Engineer: The target is a MarR family transcriptional regulator from Desulfovibrionaceae: MNATPPTADDLRPFPLRESLGFLLVRTALRLRLLGNTLLQEAGVDITVDQWGILNLLWEADGQTPVELARRADKDKPNVTRLLKILEDKGLVSREPDPADRRSHRIRLTEAGTSLKDQLLDLGVTCLERACQGLSRQEIATLKQLLNRVYANVS

The starting minibinder, with 89 residues, is: MSENEKDFEELFEDFVRLLENFAKKMNKEDLENFLKELKEAKKRGESFKKLFEIVKKYLEKLKEENEEYRDEISEYLKLLEVIESFAEQ

The two are predicted to dock like this:
């Protein structure tokens, strides 16, 4: 039998560590800091948005900016700015679209292609450190519970 | 200091550290001035409300001056609002 739900008096003052919102935000910030530290130590200077664009190209190279914008759920000016940064970093290049001379397709460079394995390794390292001491069952349950919470909030 | 105040202070400091890492890609003098202003406000014992005003002002300046990062800066502004909501509890 579950305990009686808290009354209004039980929630005043509300401990921050009892707030799912607080727990999620503080954990996300620490995960982000860890990821940034690992990227910096490896000499990889990209943002999460830049990584998202690269991830789409790793799945299917040669996409147009319009296609990338749609898949990333970003507007085209935003994607155009991200692509300029990635091009300046030598991770992508532009090539003419054979179907439309006024348009271009975005290709990974050799550097952009090789970065995939490095980012995968960093992601695994980050996950291993964040989940240290947790069993496979605990990690699976955590993911399931987070997805259920996500689905419940609109 | 209460547990809530300690937890909130830690959250705020983590945010500032994350912002600092991001802002290094942009004008370094502005970053140095921002960190100095924040440090001095903390030294004077200013409220978190004042500290949030300093951070928000800095983020708005970054957004105005750095079109290439506009959307990422906007995400930092949204995150700051979420963090601020915990201070108002």
């Amino acid at each position: 039998m579950n305990a009686t739900p808290p009354t209004a008096d039980d929630l005043r003052p509300f401990p921050l560590r009892e707030s799912l919102g607080f727990l999620l935000v503080r954990t996300a910030l620490r995960l982000r800091l860890l990821g940034n530290t690992l990227l910096q130590e490896a000499g990889v200077d990209i943002t999460v948005d830049q990584w998202g664009i690269l991830n789409l190209l790793w799945e299917a190279d040669g996409q147009t900016p319009v296609e990338l914008a749609r898949r990333a759920d970003k507007d085209k000016p935003n994607v155009t700015r991200l692509l300029k940064i990635l091009e300046d970093k030598g991770l992508v290049s532009r090539e003419p679209d054979p179907a439309d001379r006024r348009s271009h397709r975005i290709r990974l460079t050799e550097a952009g292609t090789s970065l995939k394995d490095q980012l995968l390794d960093l992601g695994v390292t980050c996950l291993e450190r964040a989940c240290q001491g947790l069993s496979r069952q605990e990690i699976a349950t955590l993911k399931q519970l987070l997805n259920r919470v996500y689905a419940n909030v609109s | 200091m209460s547990e809530n105040e300690k937890d909130f202070e830690e959250l705020f400091e983590d945010f500032v550290r994350l912002l600092e890492n991001f802002a290094k890609k942009m004008n370094k003098e502005d970053l140095e001035n921002f960190l100095k202003e924040l440090k001095e406000a903390k030294k004077r014992g200013e409220s978190f409300k004042k500290l949030f005003e300093i951070v928000k002002k800095y983020l708005e300046k970054l957004k105005e001056e750095n079109e290439e990062y506009r959307d990422e800066i906007s995400e930092y502004l949204k995150l700051l609002e979420v963090i601020e909501s915990f201070a108002e509890q």

Where does it sit?

Analyst: Binder helices 1 and 4 lie against the target's L16 to Q50 stretch and reach its helix around R81. The site mixes hydrophobic side chains with arginines. Nothing here is measured; all structures and binding effects are model predictions.

Engineer: Assess whether L18->F/L79->F/I83->D damages binding.

Analyst: It does; predicted binding suffers badly. Binder L18 originally rests on target R32 and L33, while L79 and I83 graze target V25 and L29. Afterwards no reliable pose emerges. Extra bulk and a charge beside hydrophobic residues are plausible causes.

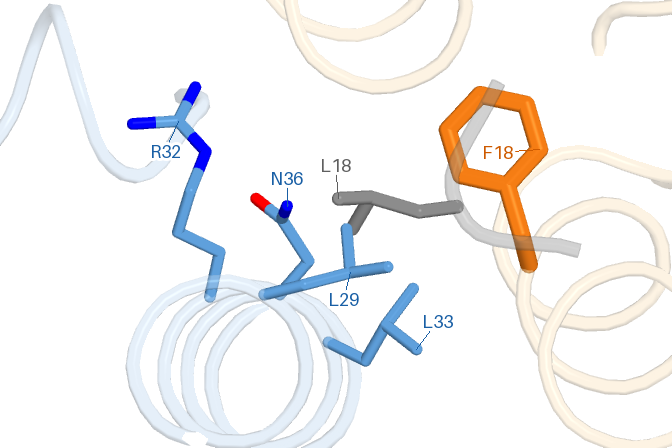
L18->F, with the old side chain gray, the new one orange, and target L29, R32, L33 and N36 blue. Throughout, dashed lines are the polar contacts of just the one model drawn; the discussion ignores those that don't recur across predictions.

Engineer: Is the interaction likely to be reinforced by D14->Y/E67->W?

Analyst: No, likely much undermined. The binder gives up salt bridges from D14 to target R30 and from E67 to target R81. Tyrosine hydrogen-bonds to R30, but neither aromatic offers arginine an opposite charge.

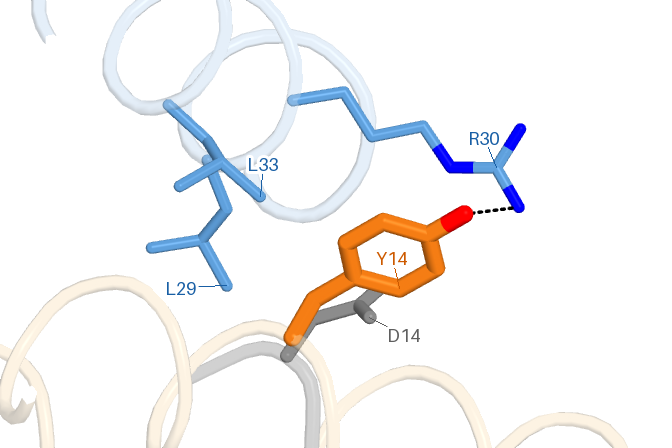
D14->Y beside target L29, R30 and L33.

Engineer: What is the expected effect of E10->Q/F15->M/R17->F?

Analyst: Expected to diminish binding. Neutral Q10 loses the binder's E10 salt bridges to target R26 and R30. Removing binder R17's repulsion with R30 apparently doesn't compensate, and position 15 still only brushes target L29.

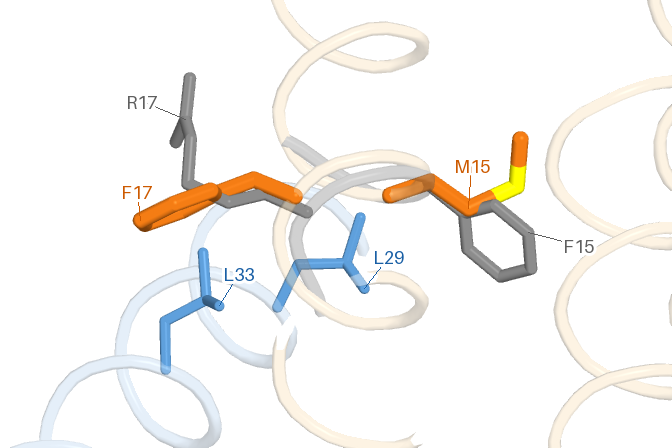
R17->F and F15->M beside target L29 and L33.

Engineer: Does E10->D/D14->S/F86->Y damage binding?

Analyst: It does; modelled binding suffers. Binder D10 hardly reaches target R30, and S14 keeps only a hydrogen bond to it. Y86 hydrogen-bonds to target F22's backbone but loses phenylalanine's packing on target G21 and V25.

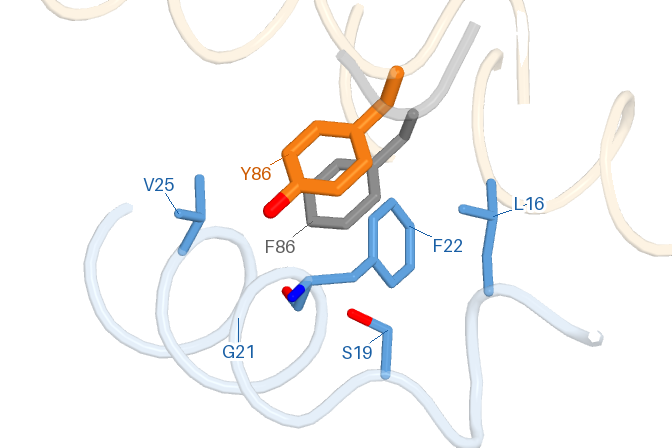
F86->Y beside target L16, S19, G21, F22 and V25.

Engineer: Is E68->D/E75->Q likely to reinforce the interaction?

Analyst: Yes, likely reinforced. Binder D68 keeps touching target I85 and adds a salt bridge to target K84, despite nearing target D88. Binder Q75, unlike the glutamate, can donate a hydrogen bond, and gives one to target D49. Either could help; this becomes the parent sequence.

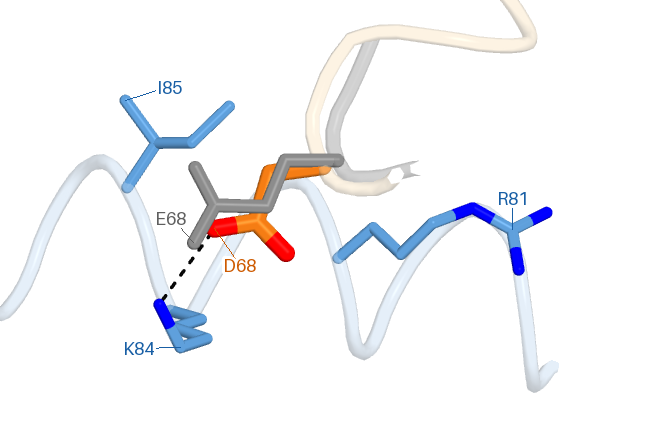
E68->D beside target R81, K84 and I85.

Engineer: What should I expect from N4->E/R17->K/V82->A?

Analyst: Weaker predicted binding. Binder position 4 loses its hydrogen bond to target L16's backbone, while K17 stays on target L33 and A82 settles against target V25. Salt bridges to target R30 and R81 disappear elsewhere, so the cause is unclear.

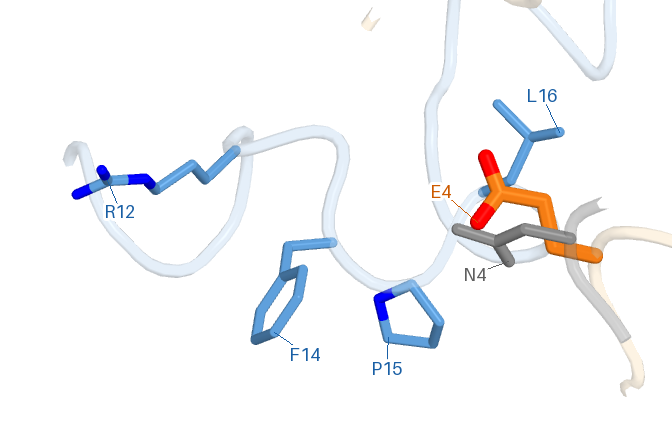
N4->E beside target R12, F14, P15 and L16.

Engineer: Assess whether D14->E/K25->F/Q75->S harms binding.

Analyst: It does; predicted binding falls sharply. Binder E14 retains the salt bridge to target R30 but leaves target L29 and L33, suggesting length matters alongside charge. F25 forfeits the binder's salt bridge to target D45. S75 still hydrogen-bonds to target D49, but the pose shifts.

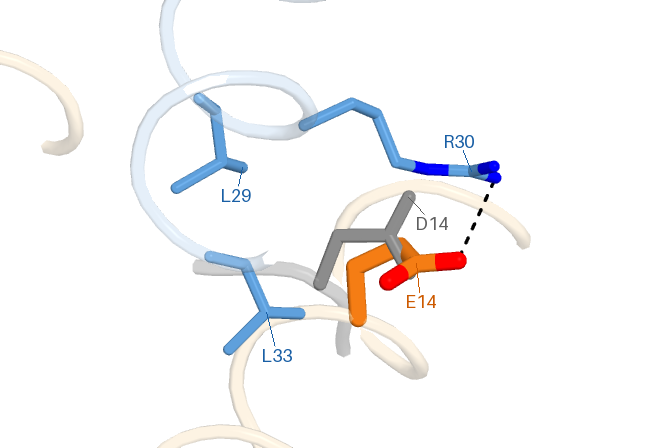
D14->E beside target L29, R30 and L33.

Engineer: Is the interaction likely to be strengthened by L11->V/L18->N?

Analyst: No, likely greatly weakened. Binder L11 spans target F22, V25, R26 and L29; the shorter valine reaches only F22 and R26. Binder N18 hydrogen-bonds to L29's backbone but puts a polar amide against leucines, probably a poor trade.

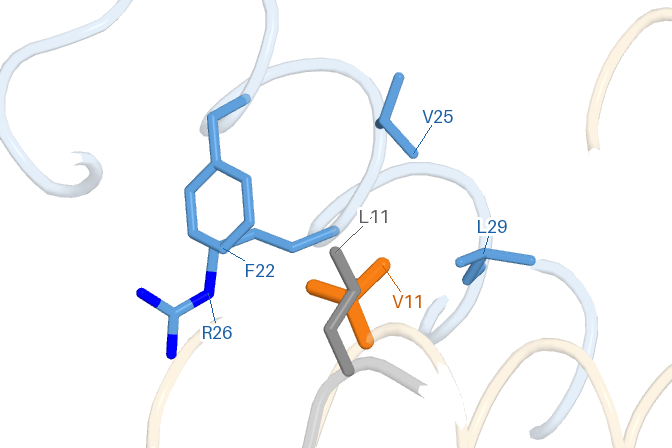
L11->V beside target F22, V25, R26 and L29.

Engineer: What is the expected effect of E67->M/Y69->I/R70->N?

Analyst: Expected to reduce binding. Binder M67 cannot keep the salt bridge to target R81, and I69 loses tyrosine's contact with target I85. N70 relieves repulsion with R81 but also stops packing against it.

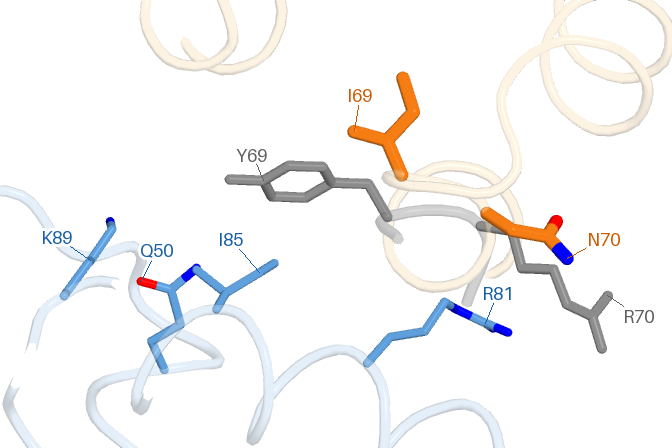
Y69->I and R70->N beside target Q50, R81, I85 and K89.

Engineer: Does N21->Y/D68->Q/F86->L damage binding?

Analyst: It does, severely, in the prediction. Binder Y21 gains packing on target N36 and Q40, but Q68 drops the salt bridge to target K84. Of phenylalanine's target partners L16, G21, F22 and V25, the smaller L86 keeps only F22.

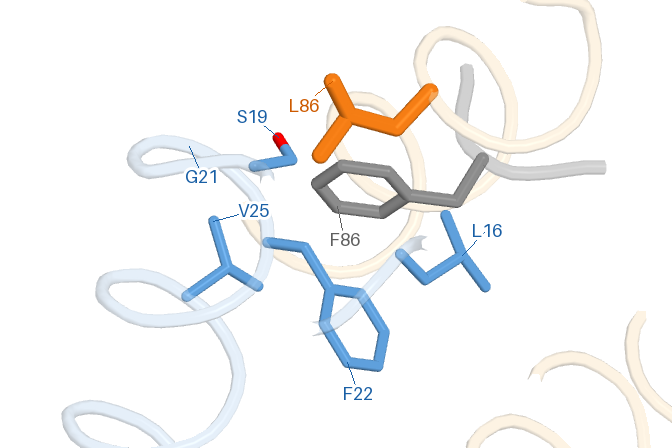
F86->L beside target L16, S19, G21, F22 and V25.

Engineer: Is E67->D/D71->L/E88->D likely to reinforce the interaction?

Analyst: No, likely undermined. Binder D67 preserves its salt bridge to target R81, whereas L71 loses its own while staying on target N78. Binder position 88 is peripheral, so the charge lost at 71 is the likelier cause.

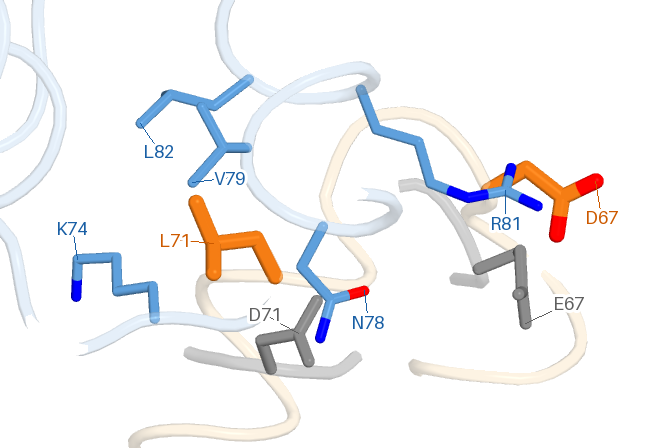
D71->L and E67->D beside target K74, N78, V79, R81 and L82.

Engineer: What is expected of N4->H/R70->Q/F86->W?

Analyst: Much weaker predicted binding. Binder H4 lacks the hydrogen bond to target L16's backbone, and Q70 scarcely meets target R81. W86 keeps phenylalanine's partners, but its bulk may displace helix 1, where L11 leaves target V25 and D14 leaves target L33.

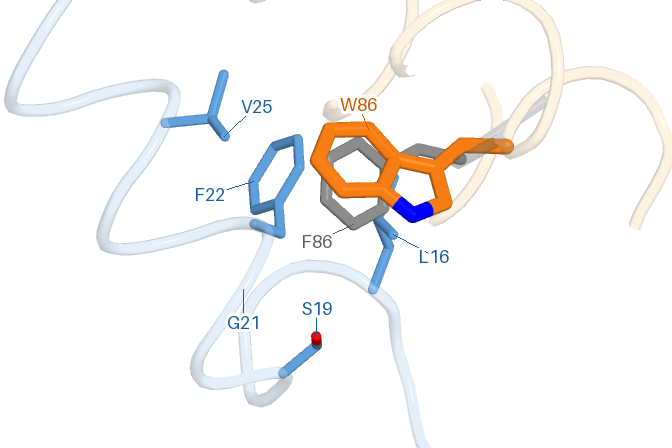
F86->W beside target L16, S19, G21, F22 and V25.

Engineer: Assess whether K6->E/Y69->V/E72->D damages binding.

Analyst: It doesn't; predicted binding improves, giving a new parent sequence. Binder D72 trades a hydrogen bond to target T47 for one to target N36, plus a salt bridge to target R32. Position 69 moves from target I85 to T47, and E6 makes no lasting contact. The gains apparently outweigh losing binder E10's salt bridges.

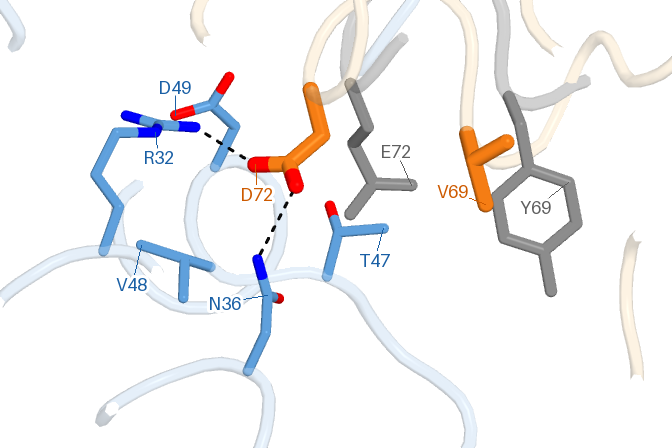
E72->D and Y69->V beside target R32, N36, T47, V48 and D49, with the old binder overlaid on the new pose.

Engineer: Is the interaction likely to be reinforced by D7->N/K25->A/I83->M?

Analyst: No, likely heavily undermined. Binder N7 replaces salt bridges to target R17 and R26 with a hydrogen bond to R26, and A25 abandons target D45. M83 extends from target V25 to F22, seemingly too little to offset the lost charge pairs.

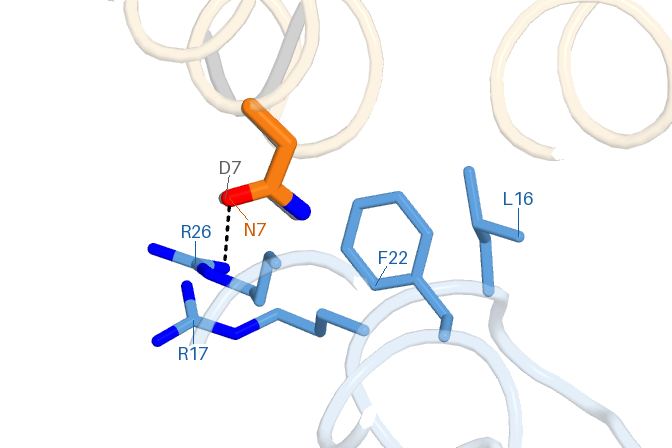
D7->N beside target L16, R17, F22 and R26.

Engineer: What is the expected effect of F15->V/K25->R?

Analyst: Expected to diminish binding. Binder F15 packs against target L29 in this parent, and valine falls short. Binder R25 keeps the salt bridge to target D45 but approaches the like-charged target K89, which loses its pairing with binder D68.

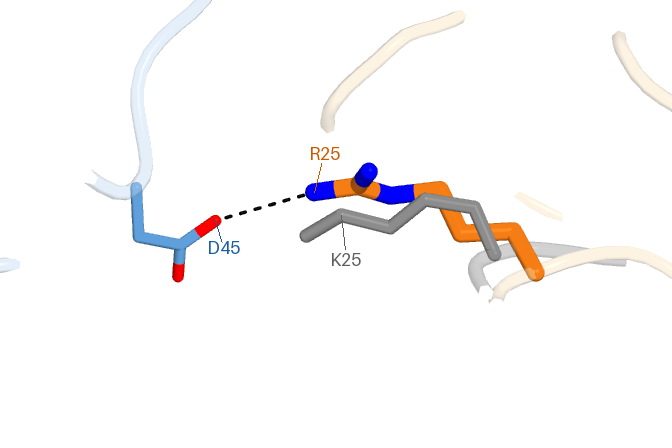
K25->R beside target D45.

Engineer: Does N4->E/L18->V/N21->L harm binding?

Analyst: It doesn't; modelled binding improves, and this design is carried forward. Binder L21 exchanges a hydrogen bond to target T37 for packing across target N36, T37 and Q40, with a backbone hydrogen bond to Q40. V18 stays on target L33, and binder E3 and E6 gain salt bridges to target R17. E4 again loses the hydrogen bond to target L16, so that loss is evidently tolerable here.

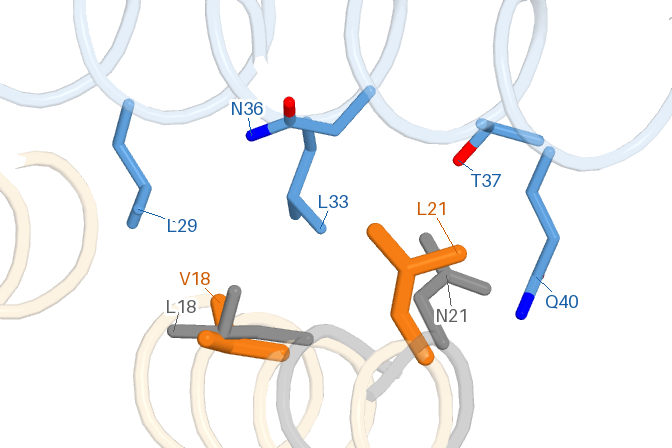
N21->L and L18->V beside target L29, L33, N36, T37 and Q40.

Engineer: Which design is best overall?

Analyst: That last one, with a confidently modelled interface and far better predicted binding than the start. It carries N4->E/K6->E/L18->V/N21->L/E68->D/Y69->V/E72->D/E75->Q and reads: MSEEEEDFEELFEDFVRVLELFAKKMNKEDLENFLKELKEAKKRGESFKKLFEIVKKYLEKLKEENEDVRDDISQYLKLLEVIESFAEQ

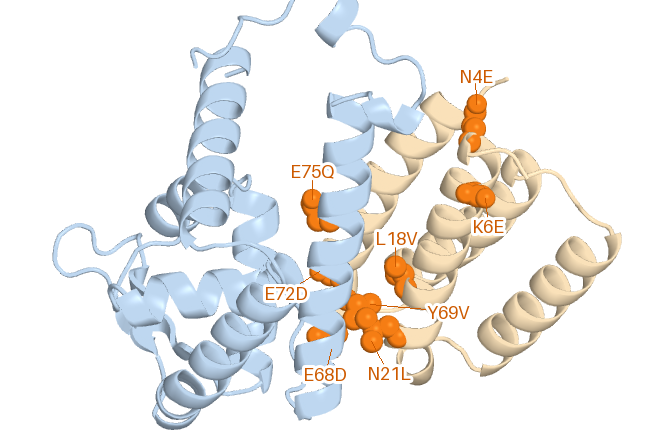
The final complex, with the target pale blue, the binder pale orange, and substituted side chains as orange spheres.

Engineer: What does this target want from a binder?

Analyst: The predictions favor hydrophobic packing flanked by matched charges, though substitutions come in groups, so individual roles are inferred. Binder F86 covers target L16, G21 and F22, and L11 meets target F22 and R26. Binder F15, L79 and I83 cover the patch around target V25 and L29. Aliphatic side chains suit binder 18, on target L33, and 21, across target N36 to Q40.

Acids are favored opposite the target's arginines: binder E3, E6 and D7 at R17, D7 also at R26, D14 at R30, D72 at R32 and D71 at R81. Binder D68 pairs with target K89, and binder K25 with target D45.

The predictions argue against neutralizing those aspartates, replacing K25 or F86, shortening L11 or F15, and putting a charge into the hydrophobic patch.